Designing a minibinder against a RelE/ParE family toxin

A protein surface rich in arginine and lysine poses an awkward chemical problem: a partner has to bury nonpolar atoms without stranding the charges among them. The target here is such a protein, a type II toxin-antitoxin system RelE/ParE family toxin from Actinomycetes, and its partner is a helical minibinder of 88 residues.

Target sequence: MSWAVRYAPRAAKALRKLDKPVARRVTDAMHRLAEREDPASACKALSGPLVGMWRLRVGDYRVIMDIRRSELIIIALDVGHRSTAYDD

Starting binder: GPPEKPPEEMTPEERAEKYGYPKDPELQRLVLESGDKILDLWEKLELSDKVFKKFIKALDRPDFTIEEAKKLLAEVEEVEEEAKKAAQ

Predicted structure:
Amino acid sequence: MSWAVRYAPRAAKALRKLDKPVARRVTDAMHRLAEREDPASACKALSGPLVGMWRLRVGDYRVIMDIRRSELIIIALDVGHRSTAYDD
Amino acid sequence: GPPEKPPEEMTPEERAEKYGYPKDPELQRLVLESGDKILDLWEKLELSDKVFKKFIKALDRPDFTIEEAKKLLAEVEEVEEEAKKAAQ
């Protein structure tokens, strides 16, 4: 019943560019998300070109993810600062 | 082939292809597993920026084959093993 967290290469690259304490806050938030019975309930469903994907807010950062209920996997696709284009 | 679906009807596999990770389940698993290990090594075991960039760049190729992915995962696991020995 627990969800796995995985990081696609773009998300891993983005995390590596952050200061390690900030990256750890993001990965800790992802692990806490995975502990929920329904992770999507804590996320915002995206629209437009990103319809079907989800967004989690972590401080000044946003994690774009694919949530796969059939496999119980959360896949982080990208991480961006709120000043980028992920706030809508 | 099947007609293009509206965004809200896409499967997770179709969204993965559209948003930049492999559609094939085995290749996808290998890429995600490798990326997760690379990020973990960077955070916990001291992986140089050059090695991190090398591994992530290899995983980010759109023409990545399953054979190449298996070879890369083995290389990442060798680095993981060496890092564990150095930490002991």

Every structure, and every gain, loss or tie, is a computational estimate rather than a measurement. Replacements are always in the binder, and each design is built on and compared with the best so far, the template.

For the L32I variant, we'd expect weaker binding than the starting design's. Isoleucine brings a branch close to the backbone of helix 2, which helices generally dislike, but neither binder docks reliably, so contacts cannot explain the loss.

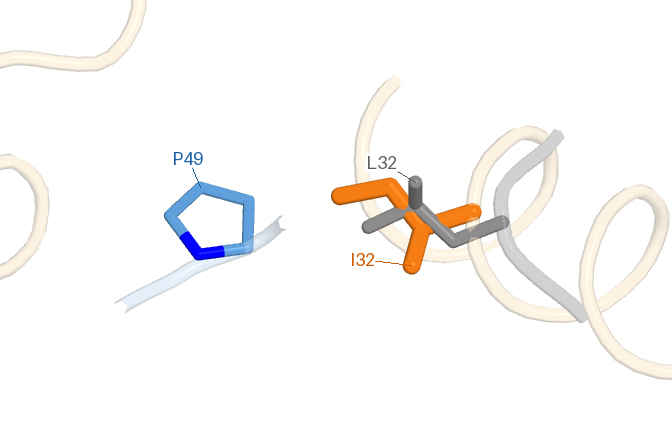
L32I near target Pro49, old binder overlaid on the new pose, with the old side chain gray, the new orange and target residues blue. The close-ups each come from a single predicted structure, whose polar contacts are dashed; the text counts only contacts that most of the models share.

K18I is predicted to weaken binding. Helix 1 trades a flexible, charged side chain for a nonpolar one, again with no dependable pose to interpret.

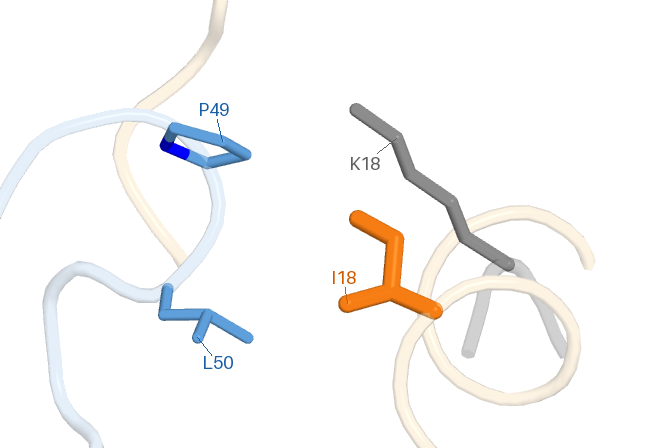
K18I near target Pro49 and Leu50, old binder overlaid on the new pose.

Against the template, D36Y/D60E wins by a wide margin on predicted binding and takes its place. A defined complex now appears. Tyr36 in helix 2 lies against target Val5, Arg6, Tyr7 and His31, hydrogen bonding to the histidine. Glu60 in helix 3 touches target Pro9 and forms a salt bridge with target Lys13. The ring offers more surface than aspartate and the glutamate more reach, but their contributions cannot be separated.

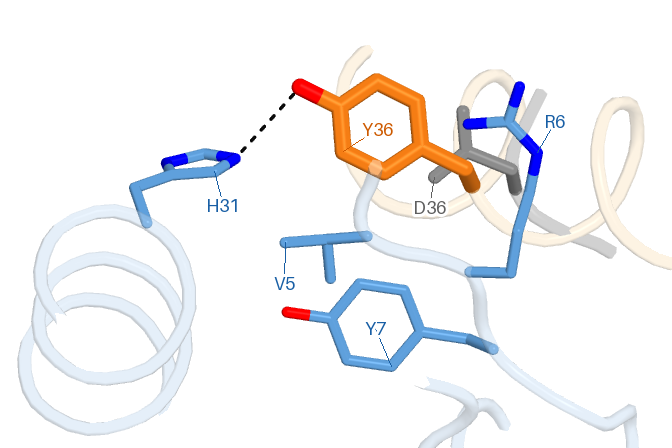
D36Y with target Val5, Arg6, Tyr7 and His31.

With P7W/E8N/W42E, predicted binding worsens sharply, and the defined pose is lost. In the template, loop residue Pro7 touches target Leu50, Glu8 grazes target Gly48 and Pro49, and Trp42 in helix 2 covers target Leu15, Arg16, Lys20 and Ala23. Losing that broad indole is the likeliest cause, though it is not tested alone.

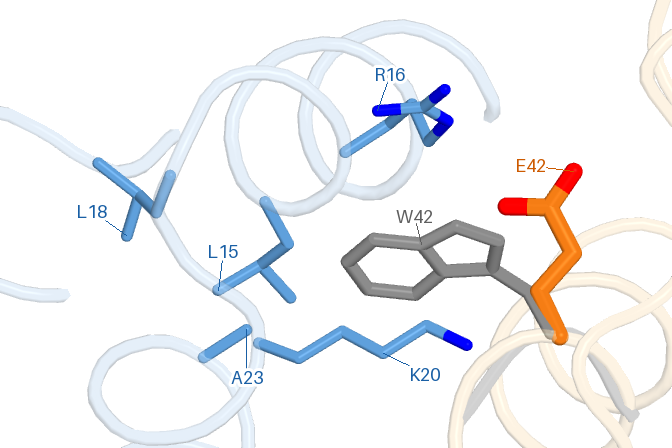
W42E overlaid on the earlier pose, with target Leu15, Arg16, Lys20 and Ala23.

From what the model says, D40M likely enhances binding, and it is carried forward. Asp40 in helix 2 has no lasting contact, whereas methionine reaches target Thr27, plausibly extending the nonpolar face one turn beyond the binder's Tyr36.

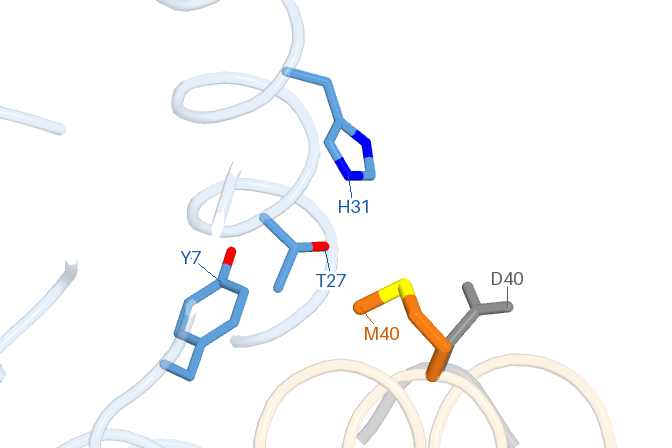
D40M with target Tyr7, Thr27 and His31.

For L32M, we'd expect much weaker binding than the template's. Both side chains sit against target Arg6, Ala8 and Ile75, so the contacts leave this unexplained. Since isoleucine also loses, leucine's particular shape may matter.

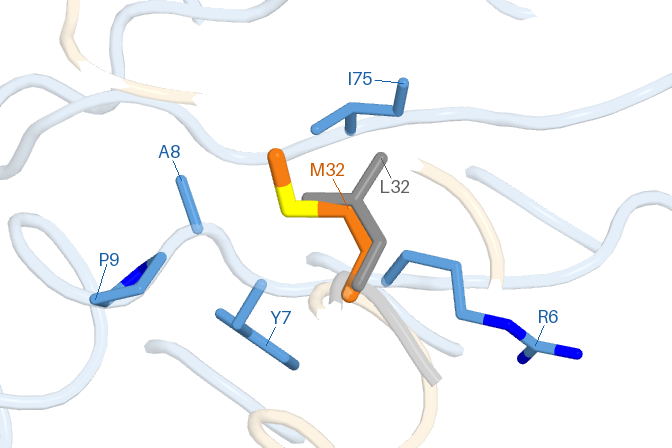
L32M with target Arg6, Ala8 and Ile75.

E9G/Y19I weakens modelled binding. Loop position 9 has no steady partner either way. In helix 1, Tyr19 spans target Leu77 and Asp78, while isoleucine reaches only the leucine. The binder's Met40 also leaves target Thr27, although its Tyr21 gains a hydrogen bond to target Arg68. Reduced packing or a looser glycine loop could be responsible.

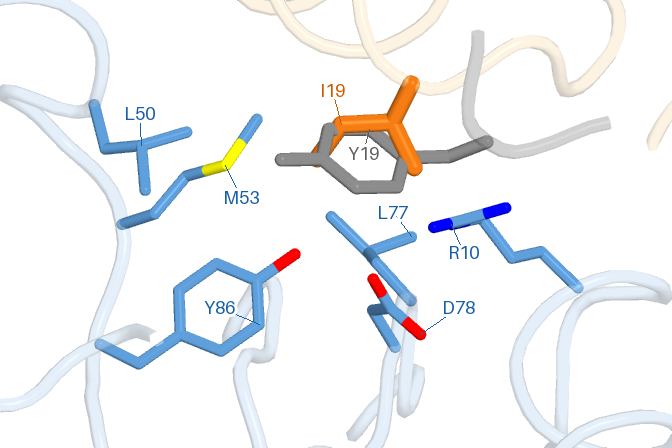
Y19I with target Met53, Leu77 and Asp78.

Against the template, L59F loses heavily on predicted binding. Either residue in helix 3 touches target Pro9, but the binder's Tyr19, Tyr36 and Asp49 lose packing against target Asp78, Arg6 and Arg16, respectively. New hydrogen bonds from Tyr21 to target Asp66 and Arg68 do not compensate. Perhaps the larger ring nudges the whole interface.

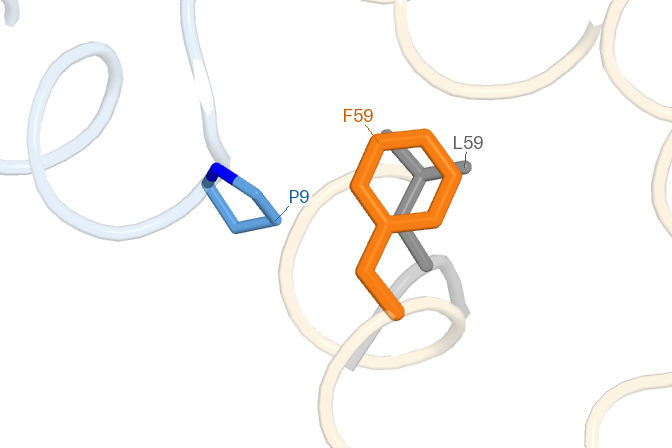
L59F with target Pro9.

When the replacements are Y19F/E60W, computed binding falls steeply. The pose shifts: position 19 moves from target Leu77 and Asp78 to Ala45, and position 60 from target Pro9 and Lys13 to Gly48 and Val51. Tryptophan cannot keep the salt bridge, which may unseat the binder, though the missing tyrosine hydroxyl could contribute.

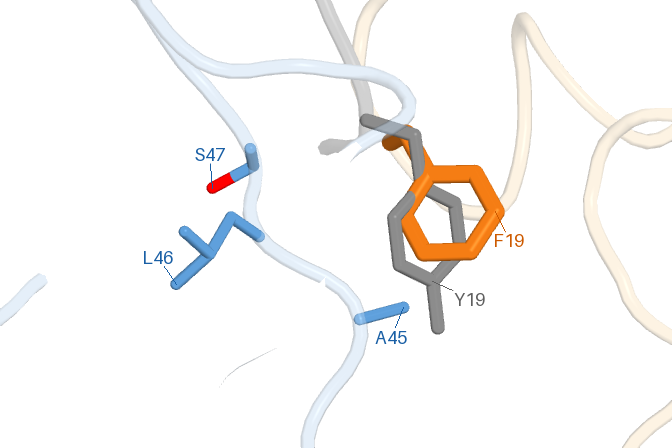
Y19F near target Ala45, Leu46 and Ser47, old binder overlaid on the new pose.

The model suggests that G20I diminishes binding. Gly20 just brushes target Pro9, isoleucine finds no stable partner, and the binder's Tyr36 loses target Val5. This loop may need glycine's backbone freedom.

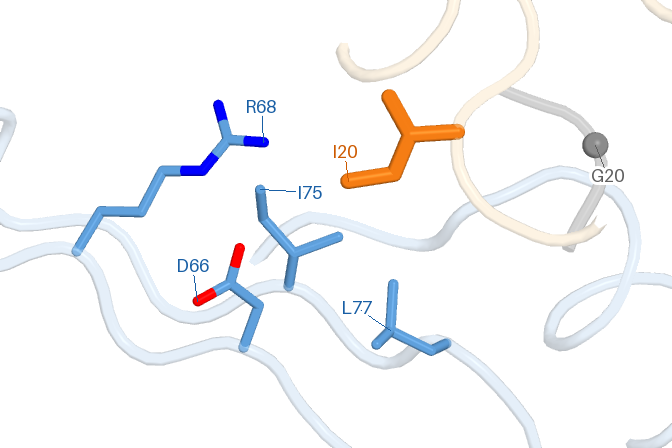
G20I near target Asp66, Arg68, Ile75 and Leu77, old binder overlaid on the new pose.

For Y36F, we'd expect binding to be weaker than the template's. Tyrosine here contacts target Val5, Arg6 and Tyr7, and phenylalanine keeps only the last. The hydroxyl may help position the ring, although its earlier hydrogen bond to target His31 is not evident in this template.

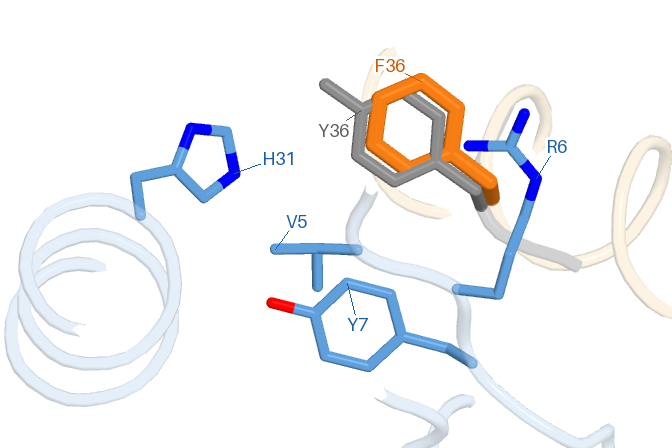
Y36F with target Val5, Arg6, Tyr7 and His31.

Y21F/M40A/E60R greatly weakens predicted binding, leaving no reliable pose. In the template, these positions meet target Leu77, Thr27, and Pro9 with Lys13, respectively. Alanine shortens a packing side chain, and arginine would bring a positive charge to the target lysine. Both look costly, but no single replacement can be blamed.

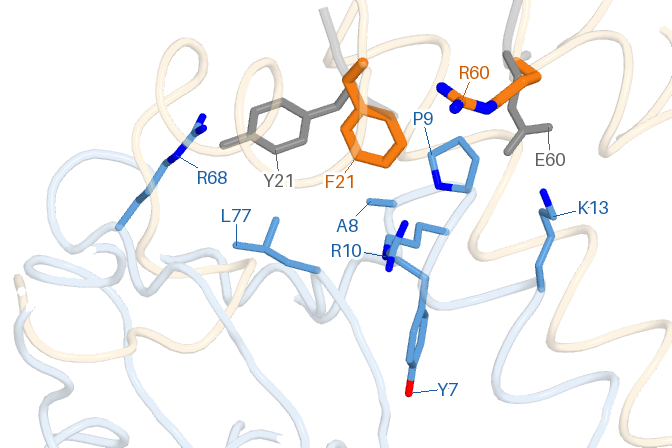
E60R and Y21F overlaid on the earlier pose, with target Pro9, Lys13, Arg68 and Leu77.

Against the template, E46N comes out ahead on modelled binding and is kept. This loop residue exchanges a salt bridge with target Lys20 for a hydrogen bond. A neutral amide may cost less to strip of water, but the contacts alone do not explain the gain.

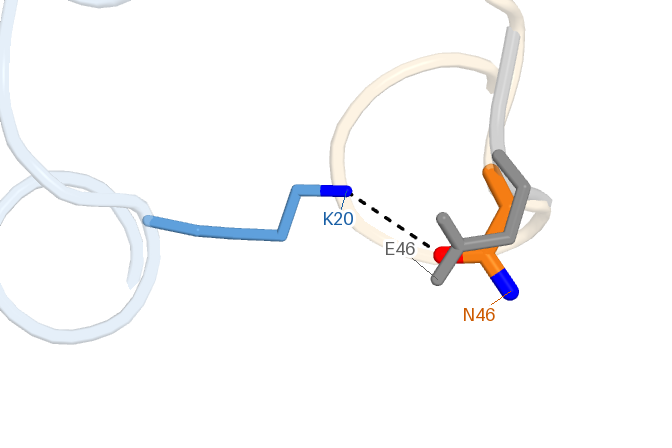
E46N with target Lys20.

In the case of E43A, predicted binding worsens greatly. Glu43 in helix 2 forms a salt bridge with target Arg24 and hydrogen bonds to target Thr27, despite lying near target Asp28. With alanine the binder docks differently, placing this position by target Arg10 and Leu77. In this template, the glutamate seems to hold the helix in register.

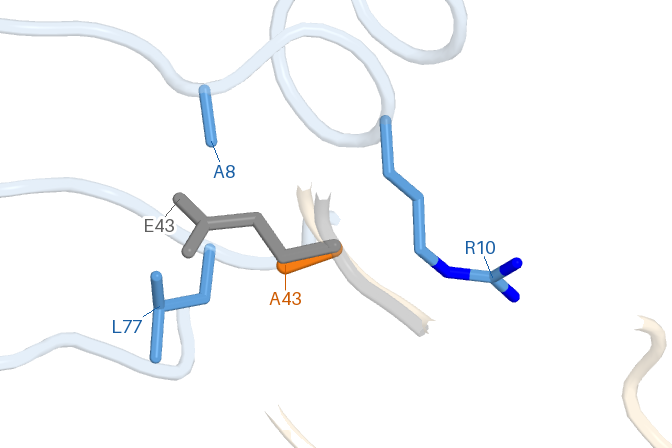
E43A near target Ala8, Arg10 and Leu77, old binder overlaid on the new pose.

According to the model, D49N/F52W/E60N severely diminishes binding, and no clear pose survives. Helix 3 gives up the salt bridges from Asp49 to target Arg16 and from Glu60 to target Lys13, while Phe52, which rests on target Ala12 and Arg16, grows bulkier. Lost charge pairing, crowding or both could account for it.

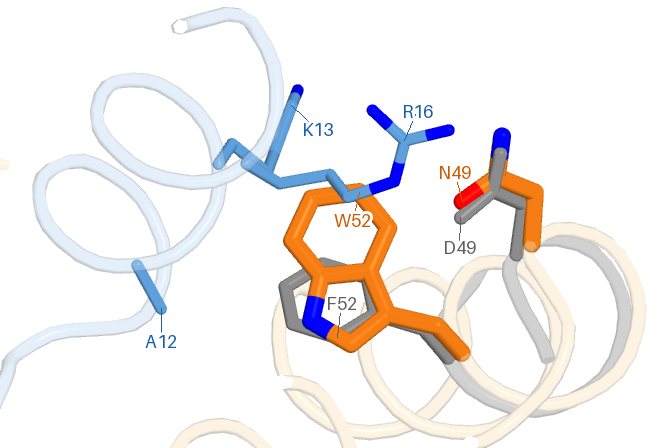
F52W and D49N overlaid on the earlier pose, with target Ala12, Lys13 and Arg16.

For N46L, we'd expect far weaker binding than the template's. The hydrogen bond to target Lys20 disappears and the pose changes. Glutamate and asparagine can both engage that lysine's amino group, whereas leucine cannot, and its nonpolar bulk may also suit the loop poorly.

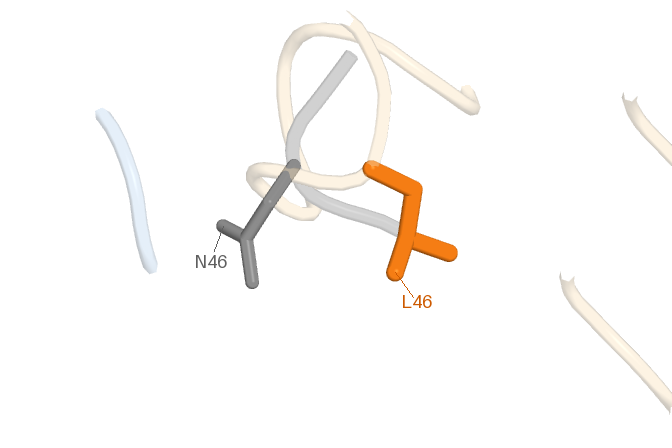
N46L, old binder overlaid on the new pose, with no target residue close enough to draw.

E33W/E43A/F55W improves predicted binding and becomes the template. Trp33 in helix 2 lies against target Arg6, which glutamate only grazed, and an indole is a good partner for arginine. Position 55 in helix 3 has no steady target contact before or after. Ala43 keeps only a backbone hydrogen bond with target Arg24, but removes the like charge beside target Asp28, which now pairs with the binder's Lys44. Leu39 gains packing against target Ala12 and Thr27, while Asn46 loses its bond to target Lys20. Since E43A alone fares badly, its effect evidently depends on the accompanying replacements.

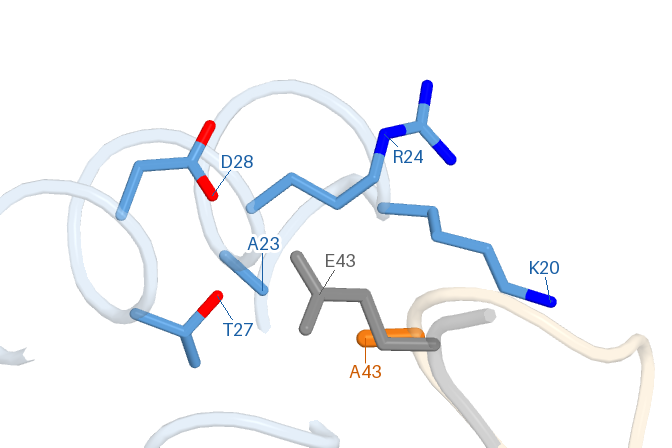
E43A with target Arg24, Thr27 and Asp28.

Against the template, E8D/N46G likely ties on predicted binding, and it is not carried forward. Position 8 shifts a glancing contact from target Pro49 to Val51, and position 46 gives up what is now a marginal touch on target Lys20. Both loop side chains appear peripheral in this template.

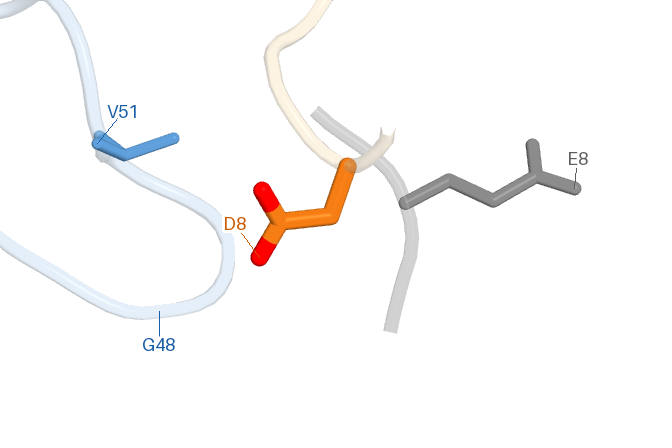
E8D near target Gly48 and Val51, old binder overlaid on the new pose.

With E9I/Y21E, computed binding drops sharply. The pose changes, and both loop contacts vanish, Glu9 with target Val51 and Tyr21 with target Leu77. A carboxylate is a poor substitute for a ring against leucine, though the replacement at position 9 may share the blame.

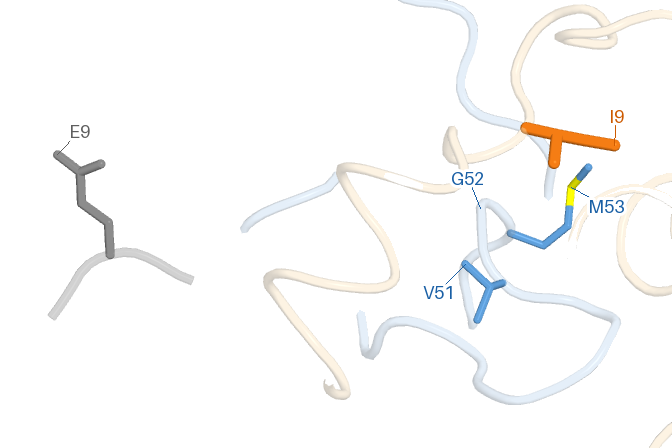
E9I near target Val51, Gly52 and Met53, old binder overlaid on the new pose.

The best design overall carries E33W/D36Y/D40M/E43A/E46N/F55W/D60E. It has a confidently modelled interface and is predicted to bind far better than the start.

Final binder: GPPEKPPEEMTPEERAEKYGYPKDPELQRLVLWSGYKILMLWAKLNLSDKVFKKWIKALERPDFTIEEAKKLLAEVEEVEEEAKKAAQ

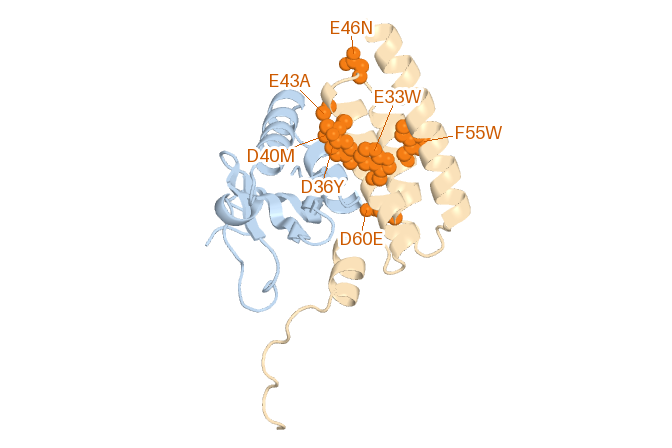
The final complex, target pale blue and binder pale orange, with side chains that differ from the start as orange spheres.

The predictions favor a broad nonpolar and aromatic face on the binder's helix 2: leucine at 32 against target Ala8 and Ile75, tyrosine at 36 by target Tyr7 and His31, and methionine at 40 on target Thr27. Tryptophans at 33, on target Arg6, and at 42, across target Leu15 and Ala23, extend that face, though their evidence comes from combined replacements. On helix 3, the favored designs keep acids at 49 and 60 for target Arg16 and Lys13, phenylalanine at 52, and leucine at 59 against target Pro9. They also keep tyrosines at 19 and 21 over target Leu77, with glycine between them.

The same predictions argue against reshaping the binder's Leu32, adding bulk at 20 or 59, placing leucine at 46, or removing the helix 3 acids. Salt bridges need judging individually: the one at 46 can give way to a hydrogen bond, while the one at 43 appears dispensable only alongside other replacements.